Designing a nanobody against an acyl-CoA thioesterase

This site on an acyl-CoA thioesterase from Eubacteriales mixes greasy helical side chains with charged residues and a loop offering hydrogen bonds. A binder has to cover the hydrophobic surface without burying polar groups unpaired. All structures and effects here come from computation, and none from experiment.

Target sequence: MLFETKIKVRYQETDQMGIAHHSVYPIWYEEARTNFIKFCLNISYSEIEKIGILFPLSKLNCKYIKPALYEDILTIHTFLKNISPVKLEFEYKIYKNNELINTGYTEHPFVNKDFKLINLKKQNLELYNIINSAYKN

Starting nanobody: EVQLQASGGGLVQAGGSLRLSCAASRSLSSFFVVGWYRQAPGKQRELVASITGNVKLDYPDSVKGRFAISRDNAENTVYLQMNSLKPEDTAVYYCNTRTLTKEEFWGQGTQVTVSS

Predicted starting complex, target first:
């Protein structure tokens, strides 16, 4: 399952040459991931948190292929790369005018409010099954 | 508060088709599960169709292949297309939504009557 998020590169995200700083890409990934969860699964982070489940970022990879410039319109393709009972993995591809400029990966273990690891399949089978179904589609 | 308004019921002859609509007062992207239930006189309310998380469709065997649920998030509407209707499908049909936190909302029923 793929979800598409569009962003416009803001002035505050760029250096004096109008080039997006490398540190903004994880922020763009987060927006795209939030949209994926909201629109592909029909749930919000706040709802997941209310049932006692968190999935903080534990690993981030970012590959910079071409720069993004101030006022560029970017398209972010967001994919579920993997799901297991203990973690969720996302992949991101960022395009400018249909040209790939960046790829990303994030890894998210499932934890409770005390940041102790949990097994999502045991904790909430319904949520695990829906994410797993979105992964296999 | 969420309000669901079901419409499209009526009288139809056996073998006919009918499309039910359920308009939501809040964005459907906020609801983890959307579905249709029915209740005939003297019977328990039963699931007819559901969509969970935009990825999972559920139908009981009694309607599988004849009924199709869909949702249109742009129109905030859930549909039930009912084909090859039988007198046994006669019931009040209710739309329903549920959040991940188990909050549940029901529409007013719409009567479907299938004549032989």

Numbering runs sequentially along each chain rather than by an antibody scheme. Each round changes the best design so far and is judged against it; only improvements carry forward.

1. With p.Phe31Tyr and p.Asn54Glu, predicted affinity is sharply down. In CDR2, Asn54 hydrogen-bonds to target Asn42 and the Phe39 backbone, while CDR1's Phe31 only grazes Asn42. The variant has no reliable placement. Glutamate cannot donate hydrogen bonds as asparagine does, which may contribute.

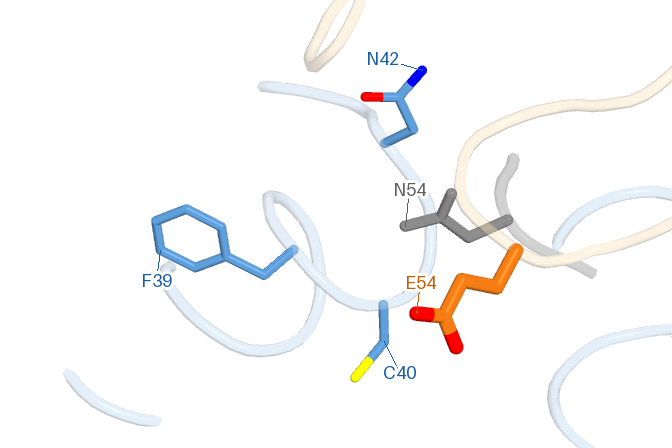
The p.Asn54Glu change, old side chain gray and new orange, with target Phe39, Cys40 and Asn42 in blue. Here and below, any dashes link polar atoms that lie close in one sampled model; the text follows the consensus of the predictions, so the two can differ.

2. Pairing p.Phe31Ser with p.Thr52Tyr badly hurts predicted binding. CDR2's Thr52 rests against target Ile130, where a tyrosine ring may not fit, and serine strips the ring from binder position 31. No dependable complex emerges to show which matters.

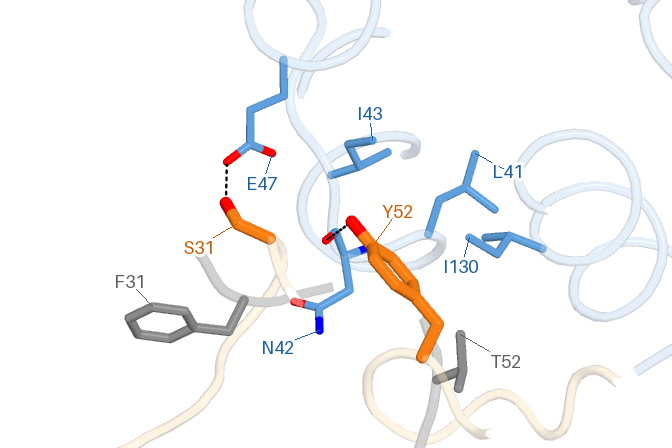
The p.Thr52Tyr and p.Phe31Ser changes with target Asn42, Ile43 and Ile130.

3. The model says p.Ser30Thr, p.Gly53Asn, p.Arg98Ile and p.Leu100Trp greatly weaken the interface, leaving its geometry uncertain. Binder Ser30 and Gly53 start with marginal contacts. In CDR3, isoleucine cannot keep Arg98's salt bridge to target Glu126, and tryptophan may overfill Leu100's place against target Ile43, Glu47, Ile48 and Ile51.

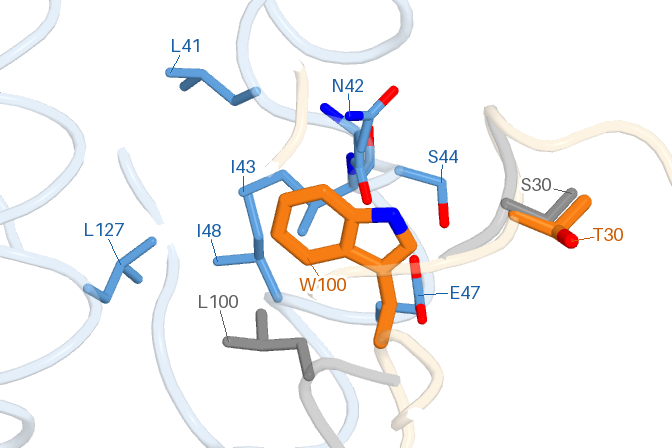
The p.Leu100Trp and p.Ser30Thr changes, overlaid on the earlier pose near target Ile43, Glu47 and Ile48.

4. Introduced together, p.Ser29His and p.Val55Ile are a large predicted improvement, and both stay. CDR1's Ser29 hardly reaches the target, whereas histidine lies against target Phe39 and hydrogen-bonds to Asn42, with a backbone hydrogen bond to Lys38. CDR2's Ile55 keeps valine's contacts with target Met1, Ile130 and Ala134 and adds Ser133. Binder Thr101 also picks up target Glu47. Both larger side chains plausibly fill unused space.

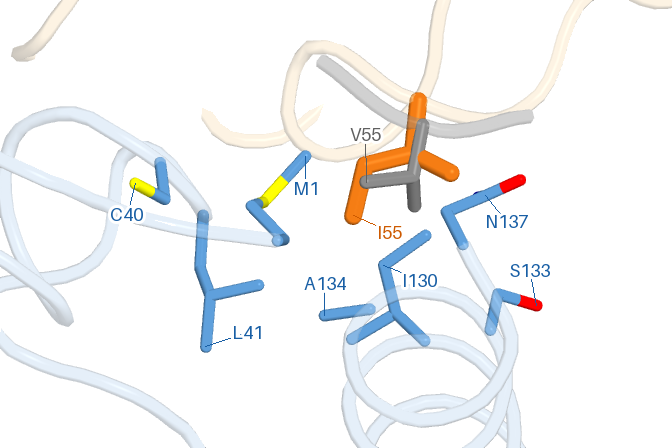
The p.Val55Ile change with target Met1, Ile130, Ser133 and Ala134.

5. When p.Ser30Tyr, p.Phe31Trp, p.Arg98Asn and p.Thr99Val are modeled, the complex is strongly destabilized and cannot be placed with confidence. Binder Ser30, Phe31 and Thr99 have little contact to lose. Possible causes are crowding by bigger CDR1 rings and loss of Arg98's charge opposite target Glu126.

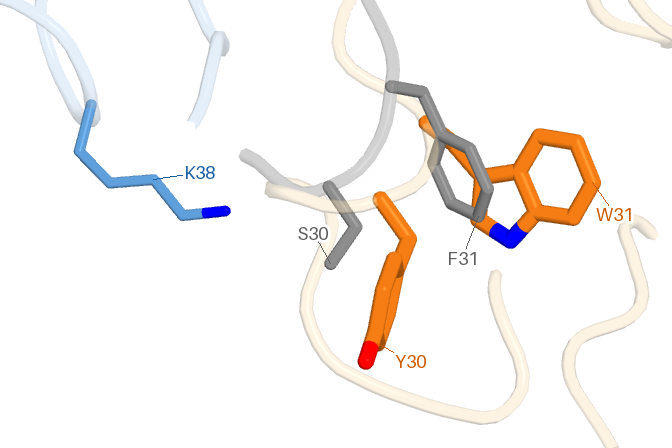
The p.Phe31Trp and p.Ser30Tyr changes, overlaid on the earlier pose near target Lys38.

6. With p.Ile55Tyr and p.Thr99Val, predicted affinity drops steeply, and no clear binding mode remains. CDR3's Thr99 merely brushes target Glu47, so suspicion falls more on tyrosine, which may be too bulky for Ile55's spot by target Met1 and Ile130.

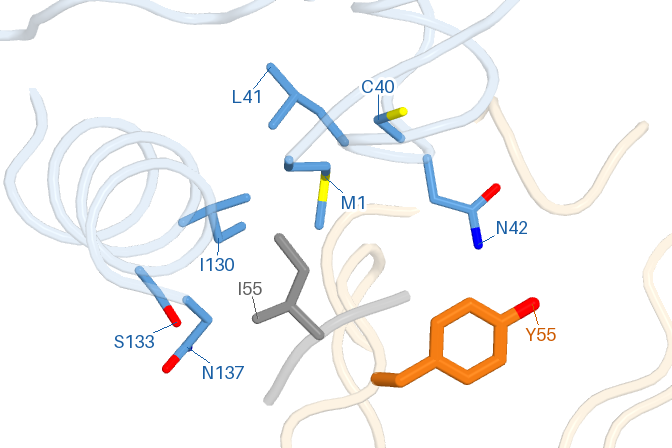
The p.Ile55Tyr change with target Met1, Ile130 and Ser133.

7. Combining p.Ser30Asp and p.Leu100Ile helps predicted binding, and both are kept. Aspartate turns serine's glancing contact with target Lys38 into a salt bridge. Binder Ile100 retains target Glu47 but trades Ile43, Ile48 and Ile51 for Glu126, while binder Thr101 gains target Ile51. The new charge pair is an attractive explanation, though it is not tested alone.

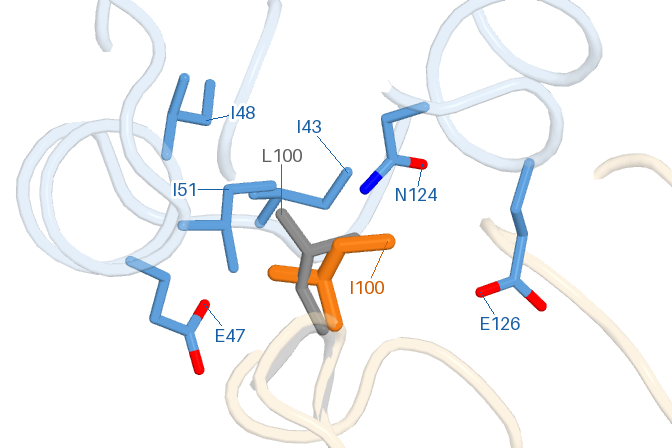
The p.Leu100Ile change with target Ile43, Glu47, Ile51 and Glu126.

8. According to the model, p.His29Arg, p.Phe32Tyr, p.Lys56Asn and p.Ile100Leu weaken the interface severely. CDR1's Phe32 sits against target Ile43, Glu126 and Ile130, where an added hydroxyl could be costly to bury. Binder His29's contacts are also at stake, while Lys56 only skims target Ile130 and position 100 reverts to leucine. The new contacts are too uncertain to read.

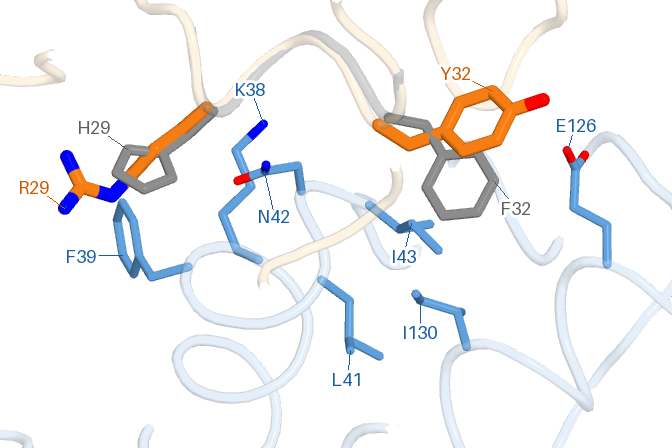
The p.His29Arg and p.Phe32Tyr changes, overlaid on the earlier pose near target Phe39, Ile43 and Ile130.

9. In this binder, p.Asp30Gln and p.Ile55Lys are a major predicted setback, with no trustworthy docking. Glutamine removes the charge paired with target Lys38, and lysine brings a charge to the greasy patch of target Met1, Ile130 and Ala134. Either could explain it.

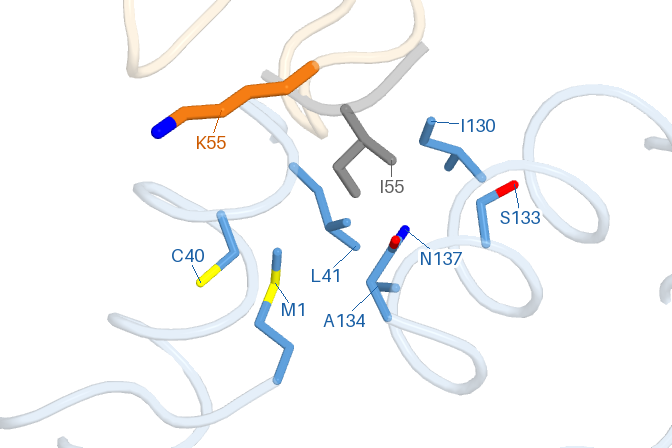
The p.Ile55Lys change, overlaid on the earlier pose near target Met1, Ile130 and Ala134.

10. When p.His29Arg and p.Ile100Leu are modeled, the complex is destabilized. Arginine keeps histidine's contacts with target Lys38 and Phe39 but loses the hydrogen bond to Asn42, which gains a backbone hydrogen bond with binder Phe31. Leucine regains target Ile43, Ile48 and Ile51, while binder Thr101 loses Ile51. Round 8 fares worse still, implicating its extra changes at binder positions 32 and 56.

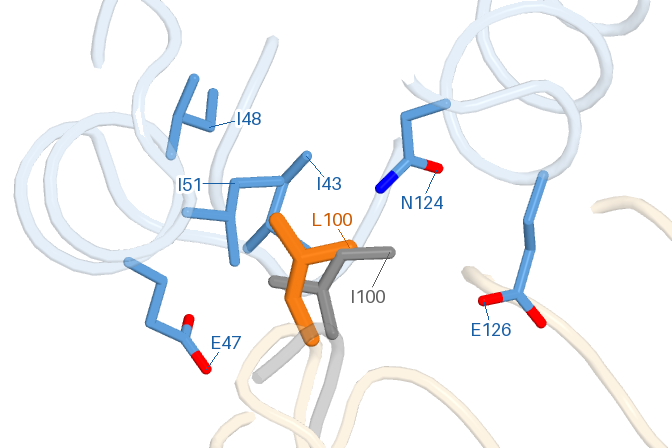
The p.Ile100Leu change with target Ile43, Glu47, Ile48 and Ile51.

11. For p.Gly53Leu with p.Asn54Thr, predicted affinity is far lower and the arrangement unresolved. CDR2's Gly53 lies close to target Cys40, Leu41 and Asn42, perhaps leaving no room for leucine. Threonine may be too short to reproduce binder Asn54's hydrogen bonds.

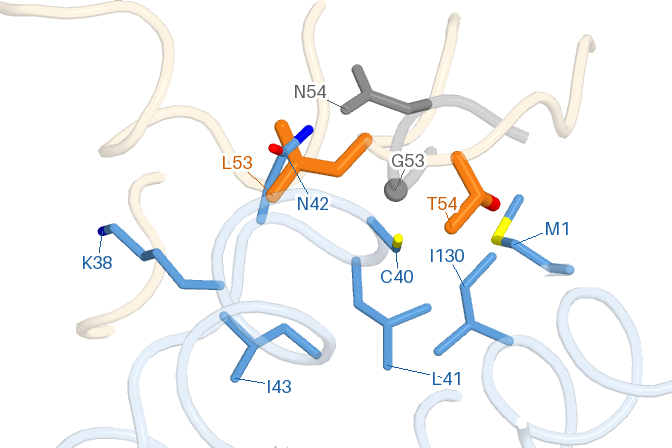
The p.Asn54Thr and p.Gly53Leu changes, overlaid on the earlier pose near target Cys40, Leu41 and Asn42.

12. Together, p.Phe32Val and p.Gly53Gln hurt predicted binding heavily, and no convincing fit is found. Valine probably cannot span target Ile43 and Ile130 as phenylalanine does, and glutamine adds bulk where glycine approaches the target loop.

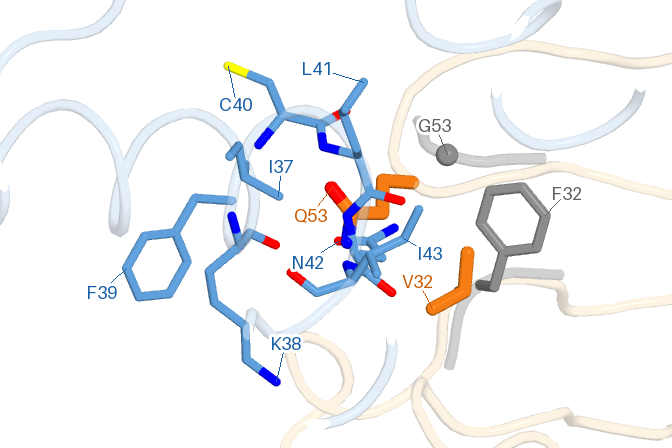
The p.Phe32Val and p.Gly53Gln changes, overlaid on the earlier pose near target Leu41, Asn42 and Ile43.

13. The model says p.Phe32Ile and p.Gly53Arg greatly weaken the interface, again without a settled orientation. Isoleucine is hydrophobic but lacks the flat ring that meets target Ile43 and Ile130. Arginine may crowd the target loop or disturb a turn that needs glycine's flexibility.

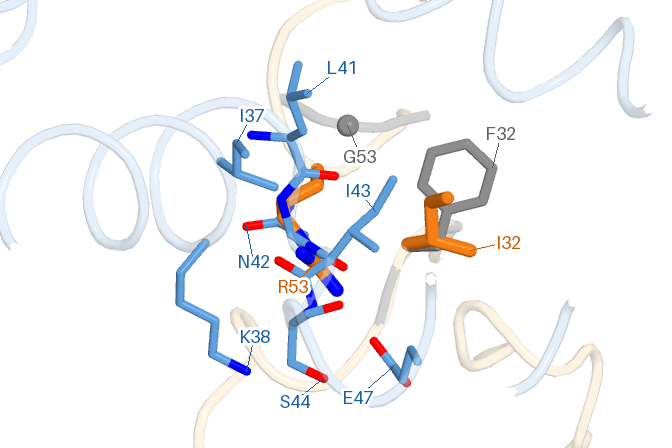
The p.Phe32Ile and p.Gly53Arg changes, overlaid on the earlier pose near target Asn42, Ile43 and Glu47.

14. Introduced at once, p.Phe32Asn, p.Asn54Phe, p.Ile55Met and p.Thr101Arg are a large setback for predicted binding. They make a packing ring polar, remove a hydrogen-bonding amide, reshape the contact with target Met1 and put positive charge near target Lys50. Without a credible structure, blame cannot be divided.

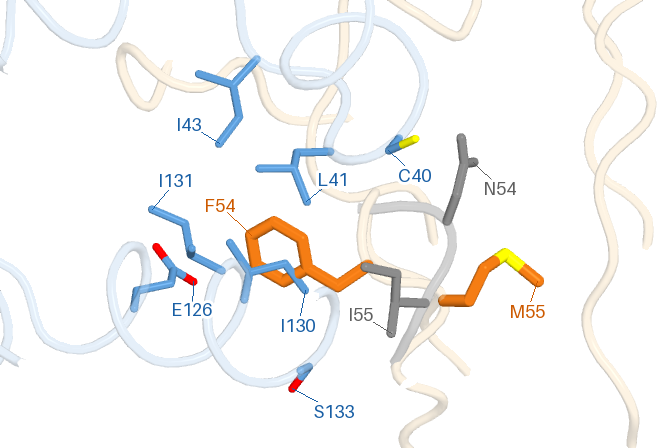
The p.Asn54Phe and p.Ile55Met changes, overlaid on the earlier pose near target Cys40, Ile130 and Ser133.

15. When p.Leu28Arg and p.Ile55Leu are modeled, the complex is strongly destabilized and poorly defined. The contacts do not readily explain this: CDR1's Leu28 scarcely meets target Asn42, and leucine keeps binder position 55 hydrophobic. Side-chain branching or CDR1's own shape may matter.

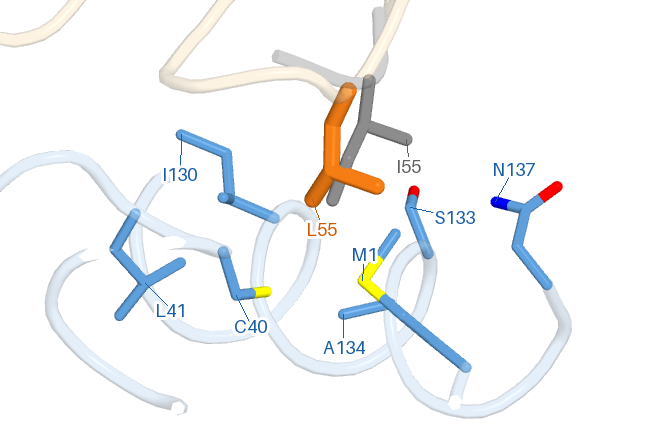
The p.Ile55Leu change with target Met1, Ile130, Ser133 and Ala134.

16. With p.Lys56Glu, p.Leu57Thr, p.Asp58Thr and p.Thr101Leu, predicted affinity is up, and all four are kept. Where lysine only skims target Ile130, Glu56 leans on and hydrogen-bonds to target Ser133. Binder positions 57 and 58 make no lasting contact before or after. Leu101 holds target Glu47 and Lys50 but loses Ile51, and binder Asn54 loses its bond to target Asn42. The Ser133 contact may outweigh these losses, but no change is isolated.

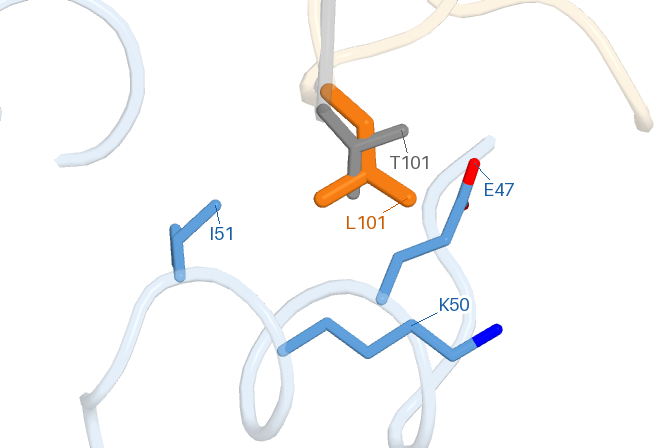
The p.Thr101Leu change with target Glu47, Lys50 and Ile51.

The best design overall combines rounds 4, 7 and 16. It has a confidently modeled interface and is predicted to bind far better than the start.

Final nanobody: EVQLQASGGGLVQAGGSLRLSCAASRSLHDFFVVGWYRQAPGKQRELVASITGNIETTYPDSVKGRFAISRDNAENTVYLQMNSLKPEDTAVYYCNTRTILKEEFWGQGTQVTVSS

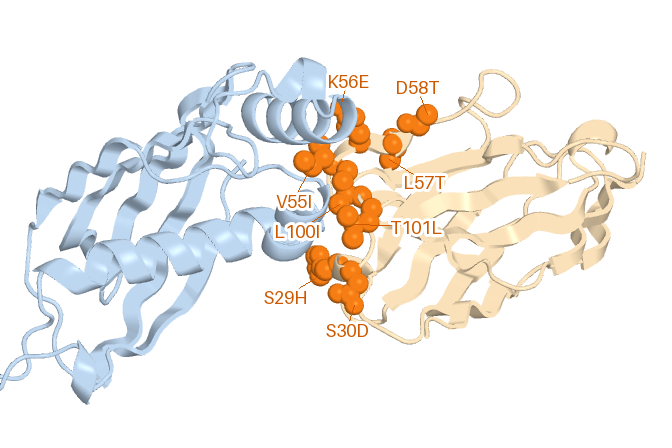
The whole final complex, target pale blue and binder pale orange, with side chains that differ from the start as orange spheres.

The predictions favor a closely fitted hydrophobic center: binder Phe32 across target Ile43 and Ile130, Thr52 against Ile130, and beta-branched Ile55 by target Met1 and Ala134. Aliphatic residues at binder positions 100 and 101 cover target Ile43, Glu47 and Lys50.

Around that center, they favor matched polar partners. Binder His29, Gly53 and Asn54 hydrogen-bond along the target stretch from Lys38 to Asn42. An acid at binder position 30 pairs with target Lys38, Glu56 reaches target Ser133, and binder Arg98 and Lys102 form salt bridges to target Glu126.

They disfavor designs that replace binder Phe32 or Asn54, add a side chain at 53, neutralize Arg98, or put aromatic, charged or differently branched residues at 55. Since every change comes with others, these single-position preferences remain inferences.